Design review of a nanobody against a bacterial relaxase

The site on this bacterial relaxase is mostly helical and strongly polar, with acidic and basic side chains interspersed among a few aromatic rings. A binder has to pay for displacing water from these groups while finding its way among charges of both signs. All structures and binding effects described here are computed, and none is measured.

Target sequence: MTYNLIERIENLRKNDKNKSCAAVVRYLRNEKHIKVNTSEFSLFARGTYDPPKSELVLSEADKLVTRWEHEAKYDTERNGSVTA

Starting nanobody: QVQLVESGGGLVQAGGSLRLSCAASGRGFDDLAVGWFRQAPGKEREFVAAISASGGSTYYADSVKGRFTISRDNAKNTVYLQMNSLKPEDTAVYYCAAEYGLYYVSSSASDYEYWGQGTQVTVSS

The predicted pose of the binder on its target:
Amino acid sequence: MTYNLIERIENLRKNDKNKSCAAVVRYLRNEKHIKVNTSEFSLFARGTYDPPKSELVLSEADKLVTRWEHEAKYDTERNGSVTA
Amino acid sequence: QVQLVESGGGLVQAGGSLRLSCAASGRGFDDLAVGWFRQAPGKEREFVAAISASGGSTYYADSVKGRFTISRDNAKNTVYLQMNSLKPEDTAVYYCAAEYGLYYVSSSASDYEYWGQGTQVTVSS
């Protein structure tokens, strides 16, 4: 299951250029201490390479991207700063 | 932040039914996966059931399959646990828990950041 992450990230990026696959990878590496690079993430998220660690990567990415989608819908302070 | 409040607990005879509710306050219920856990006195907390934010995935502990049903109502920002054919072994405090995740479903308590305070279910023999 790829959780449609590529489409979801691309949709977020339409309104916030900082929301990218690279940003997801930086978060996973820096905050979740998961060894992953952008090339691996792209393969996992497209469903073309599915090693055991892909499940952890994709589930943590789903959590992050879902939080970003929530913030985009409801966090007027953050959205106000971006749009102002 | 997200706050969760359980309700619907009580005393019921074996073979009876209860419906628990987990109401989410704040915004973004549509972004939350929700799980139910329970803890009996002197025992470790155990997983009961979970439902993804999309509603497309549900997962049940083997001990409750066929008797309990998890569902969600987006209009009311609420997840329900329908508990049928209750047994004395189902006696516990029931907790709902939530985490952002559109497709995410987990039986591990450590995967959930937000927790309610619990509702007591007591099943008499």

Numbering runs sequentially along each chain, not by an antibody scheme. Mutations are always in the binder, and each mutant is compared with the template, the best design up to that point.

Y104E is predicted to be severely damaging. The CDR3 tyrosine rests against target K63 and makes a backbone hydrogen bond to target D62, whereas the mutant has no reliable binding pose. Glutamate removes the ring and brings a negative charge near that aspartate, and either could be responsible.

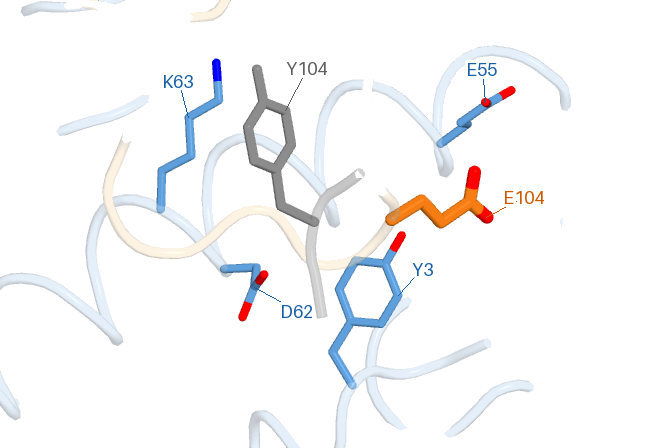
Y104E overlaid on the template's pose near target D62 and K63, with the old side chain gray, the new one orange and target residues blue. Throughout, dashed lines are the polar contacts of just the one model drawn; a bond that most other predictions lack is treated as absent in the text.

With E99D and G101L, the modelled interaction gets much weaker. In the template's CDR3, E99 lies against target K63, and G101 grazes target D62, K63 and T66. The mutant cannot be placed with confidence, perhaps because the shorter acid loses reach or the leucine lacks room.

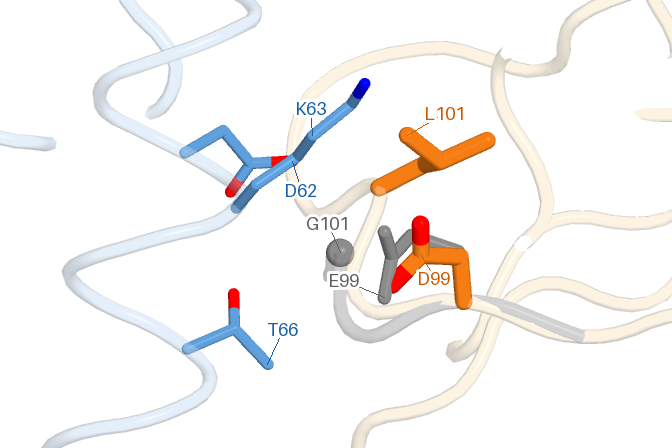
E99D and G101L overlaid on the template's pose beside target D62, K63 and T66.

The G101P and L102P mutant underperforms badly in silico. Binder L102 normally touches target R8 and hydrogen bonds through its backbone to target D62 and T66. Prolines restrict the loop and lack the amide hydrogen, which may explain why no dependable pose emerges.

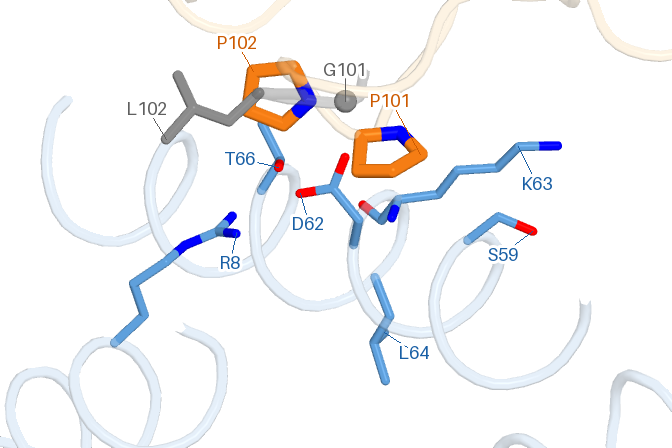
G101P and L102P overlaid on the template's pose near target R8, D62 and T66.

Y100G makes a far poorer predicted binder. This CDR3 tyrosine lies across target T66, R67 and H70 and hydrogen bonds to the histidine. With glycine the pose becomes uncertain, suggesting that the side chain anchors the loop.

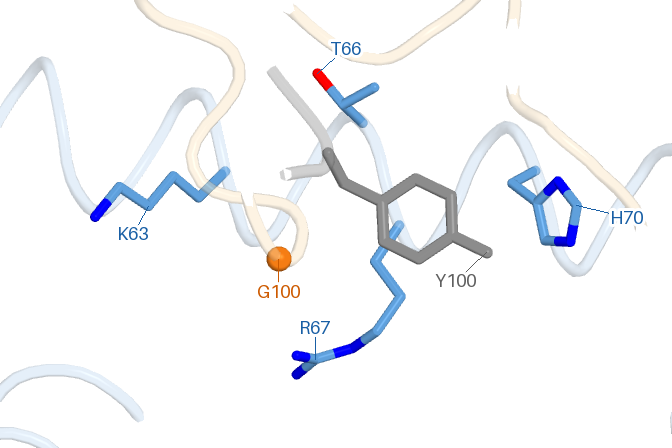
Y100G overlaid on the template's pose beside target T66, R67 and H70.

G101Q with L102I is predicted to be damaging. The glycine's close approach to the helix and the leucine's contact with target R8 give way to an uncertain pose. Added bulk at binder position 101 or branching near the backbone at 102 could be the cause.

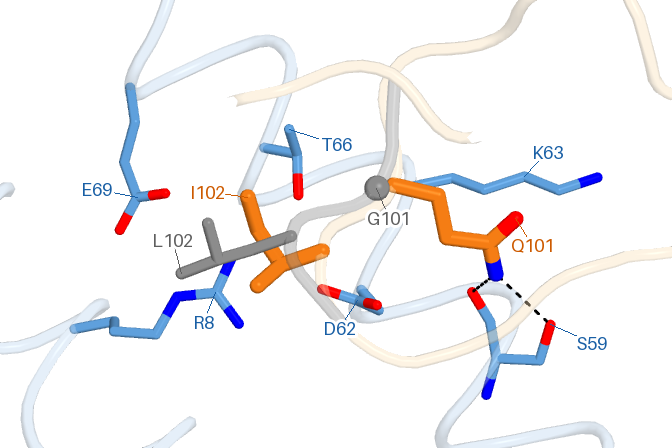
G101Q and L102I with target R8, D62, K63 and T66.

D30E is predicted to be advantageous. The CDR1 aspartate has no steady partner, but glutamate forms a salt bridge with target K73 and a hydrogen bond to target Y74. One extra methylene apparently brings the same charge within reach. Binder R27 also gains a hydrogen bond to the backbone of target Y74, and D30E joins the template.

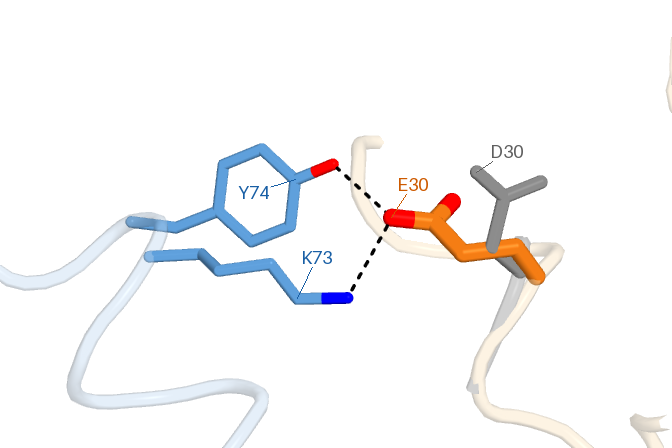
D30E with target K73 and Y74.

G101P together with D111Q greatly weakens the modelled interaction. Binder D111, in CDR3, pairs with target K63 while sitting near the like charge of target E60. Glutamine would remove both attraction and repulsion, and proline would constrain the loop. No reliable pose remains, and the two effects cannot be separated.

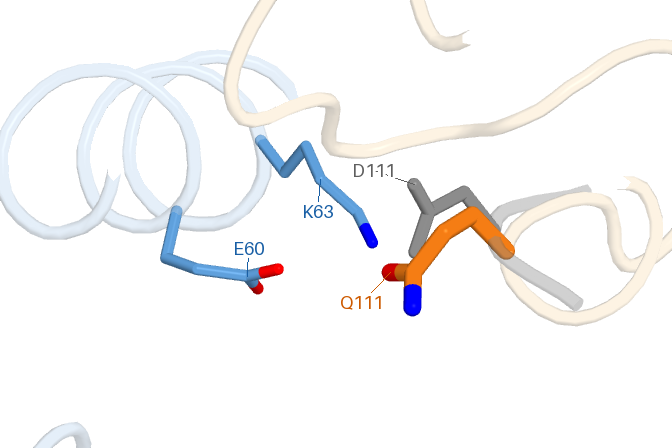
D111Q overlaid on the template's pose near target E60 and K63.

Y103S with Y104T underperforms in silico. Both positions keep their backbone hydrogen bonds to target D62, and threonine adds another bond to it. However, serine keeps the packing against target Y3 but not D62, threonine gives up that against target S59 and K63, and binder E99 also leaves that lysine. The added polar contact seems too little to replace the rings.

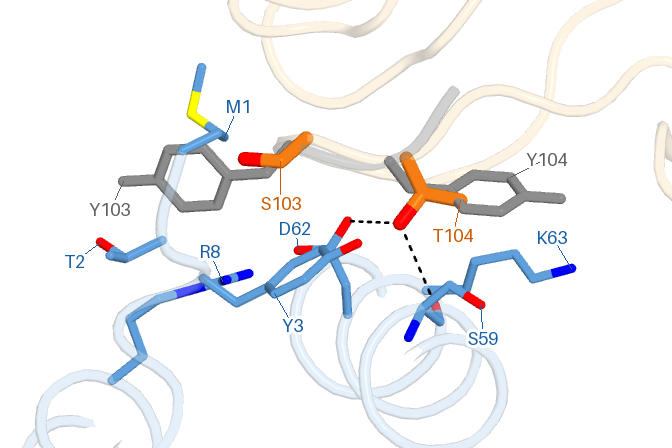
Y103S and Y104T with target Y3, S59, D62 and K63.

Y103F is predicted to be tolerated, with little change either way. Phenylalanine lies against target Y3 and D62 as tyrosine does and keeps the backbone hydrogen bond, so the hydroxyl appears dispensable. The template retains tyrosine.

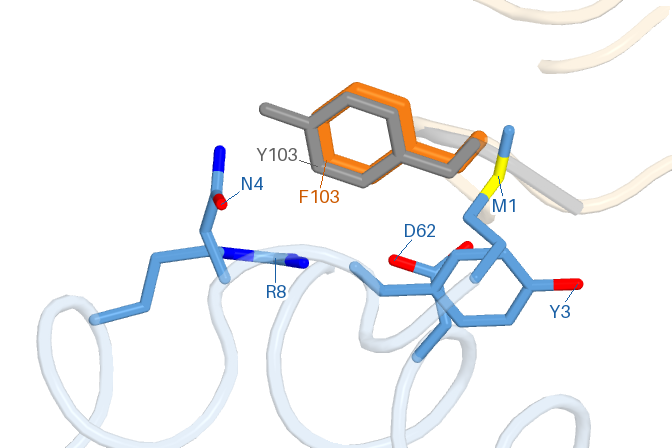
Y103F with target Y3, R8 and D62.

Y100E gives a much poorer predicted binder. The ring's contacts with target T66, R67 and H70 are replaced by no dependable pose. Although an acid might seem a match for the arginine, charge apparently cannot stand in for the broad ring.

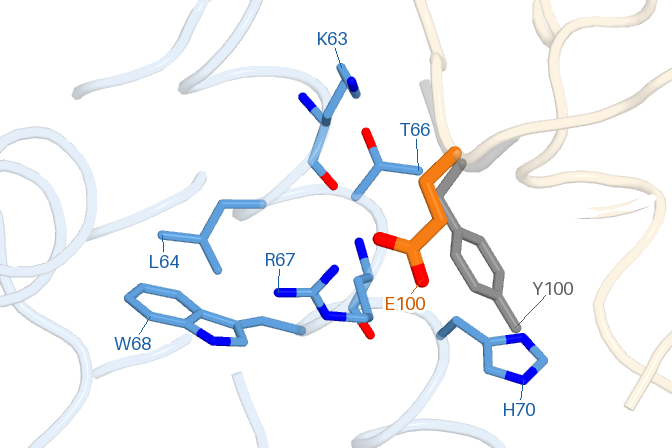
Y100E overlaid on the template's pose near target K63, T66, R67 and H70.

With Y100T, the modelled interaction gets far weaker. Threonine has a hydroxyl but is probably too short to span target T66, R67 and H70 as tyrosine does, and the pose is again uncertain. Taken with glycine and glutamate, it points to a need for a large aromatic surface.

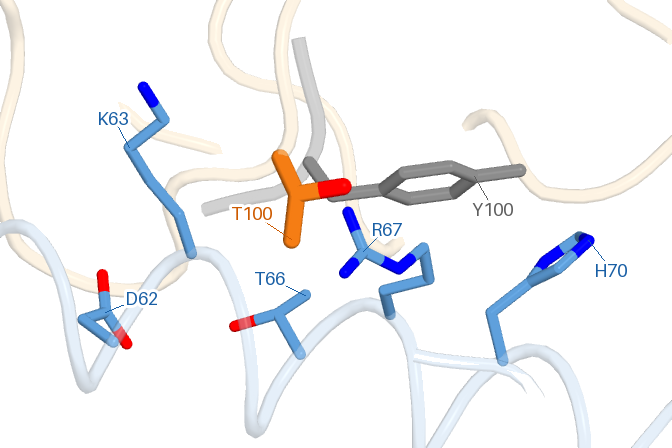
Y100T overlaid on the template's pose beside target T66, R67 and H70.

A33G with L102R outperforms the template in silico. Arginine keeps the leucine's backbone bonds and contact with target R8, and adds packing against target T66 and a salt bridge to target E69. Against this, it sits near the positive target R8 and K73, and binder D31 loses touch with target T66. Binder position 33, in CDR1, has no steady contact before or after, but an indirect effect cannot be excluded. Both mutations are carried forward.

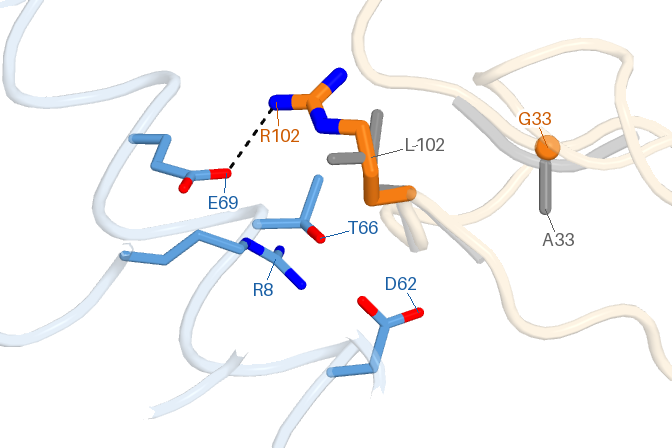
A33G and L102R with target R8, D62, T66 and E69.

Y103N with Y104F is predicted to be highly damaging. Asparagine keeps its backbone bond and gains a hydrogen bond to the backbone of target T2, but loses packing against target Y3, R8 and D62. Phenylalanine shifts from target S59 and D62 to K63 and loses its backbone bond to the aspartate. Binder D111 also loses its salt bridge, and binder D31 its packing against target H70, so the disturbance appears to spread.

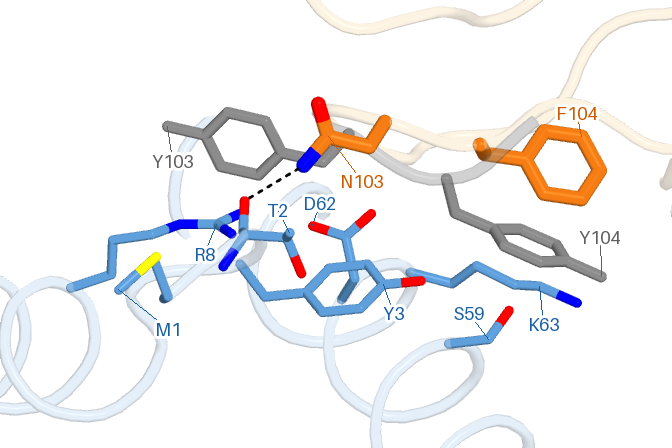
Y103N and Y104F with target T2, Y3, D62 and K63.

R27V leaves the modelled interaction about as strong as before. Valine still touches target Y74 but lacks the arginine's hydrogen bond to that residue's backbone, which therefore seems to contribute little. Arginine stays in the template.

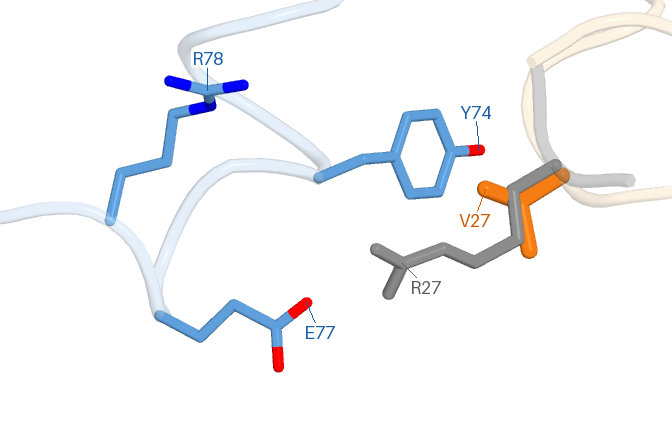
R27V with target Y74, E77 and R78.

The R102H and Y103I mutant is a poorer predicted binder. The backbone bonds survive, but histidine loses the salt bridge to target E69 and packing against target T66, while isoleucine no longer reaches target Y3 or R8. Binder Y100 also loses its hydrogen bond to target H70. New contacts from binder E99 to target K63 and binder Y104 to target L58 apparently do not compensate.

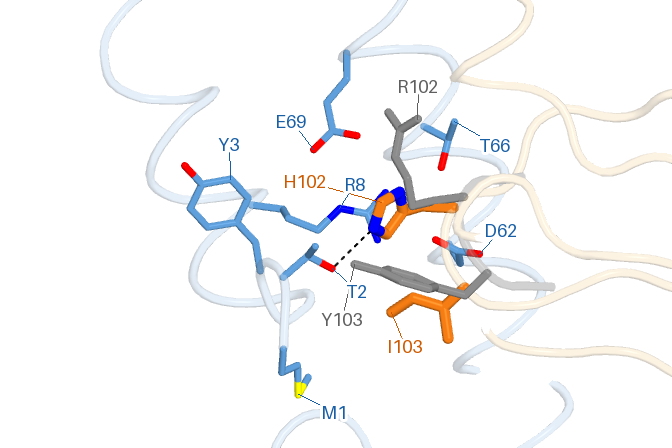
R102H and Y103I with target Y3, R8, T66 and E69.

R27A with D31Q underperforms by a wide margin in silico. In the template, R27 holds target Y74, while D31 hydrogen bonds to target H70 and pairs with target K73. The mutant has no reliable pose. Since valine is tolerated at binder position 27, suspicion falls on D31Q, though alanine may also be too small.

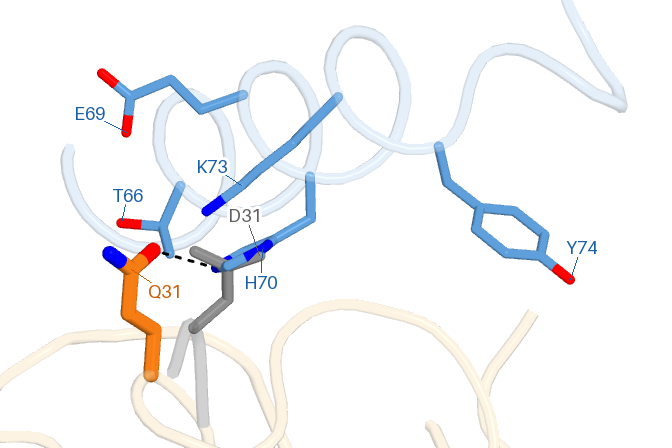
D31Q with target H70, K73 and Y74.

D31F is predicted to be tolerated, with no clear gain. The aspartate's hydrogen bond and salt bridge are exchanged for packing across target T66, E69, H70, K73 and Y74. Elsewhere, binder E99 and E113 gain salt bridges to target K63 and R67, respectively. These gains seem to offset the lost polar contacts, so an acid is not essential here, but the template keeps it.

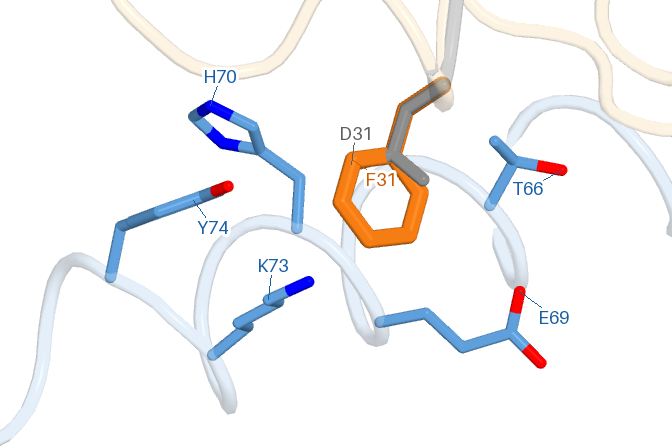
D31F with target T66, E69, H70, K73 and Y74.

With R102T, the modelled interaction gets stronger. Threonine gives up the arginine's packing and its salt bridge to target E69, but keeps the backbone bonds and adds hydrogen bonds to target R8 and T66. It also removes a positive charge from beside target R8 and K73, which plausibly helps. Binder E99 and E113 gain salt bridges to target K63 and R67, and binder D31 replaces binder Y100 against target T66. R102T enters the template.

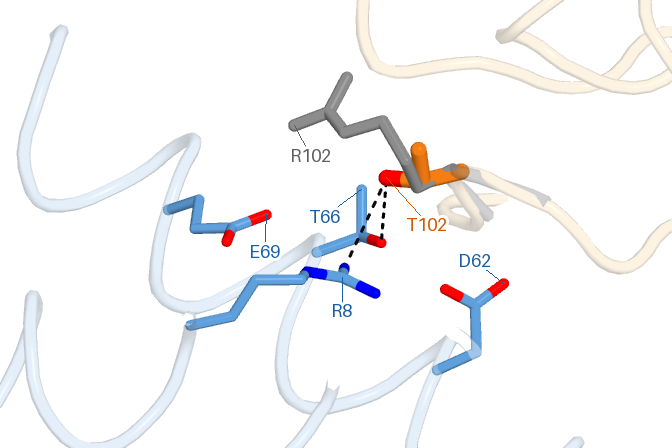
R102T with target R8, D62, T66 and E69.

The best design overall carries D30E, A33G and L102T relative to the starting nanobody. It is a far better predicted binder, and its interface is modelled with confidence.

Final sequence: QVQLVESGGGLVQAGGSLRLSCAASGRGFEDLGVGWFRQAPGKEREFVAAISASGGSTYYADSVKGRFTISRDNAKNTVYLQMNSLKPEDTAVYYCAAEYGTYYVSSSASDYEYWGQGTQVTVSS

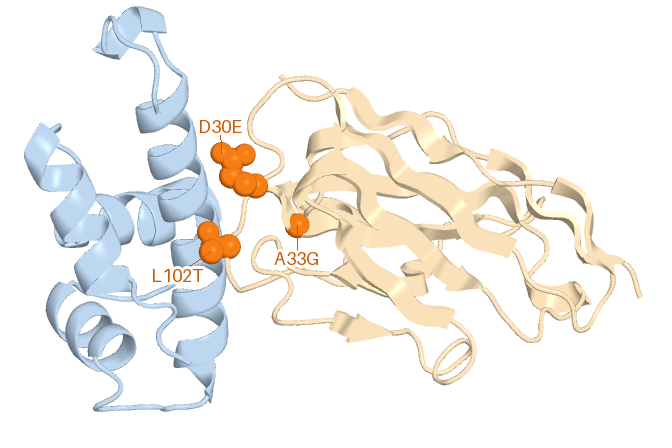
The final complex, with the target pale blue, the binder pale orange and the side chains that differ from the start as orange spheres.

The predictions favor a CDR3 whose backbone hydrogen bonds to target D62 and T66, supported by rings at binder positions 100, 103 and 104. Tyrosine is preferred at 100 and 104, while phenylalanine also serves at 103. Binder position 102 does best with a small, neutral threonine that can bond to target R8 and T66. Glycine is the cautious choice at 101, although its replacements all come with a second mutation.

Around this core, the predictions favor acids that reach the target's basic residues: binder E30 for target K73, binder E99 and D111 for target K63, and binder E113 for target R67. In CDR1, position 27 accepts arginine or valine, and 31 accepts aspartate or phenylalanine. The changes to avoid, on this computed evidence, are proline or bulk at binder position 101 and small or acidic replacements for the CDR3 rings.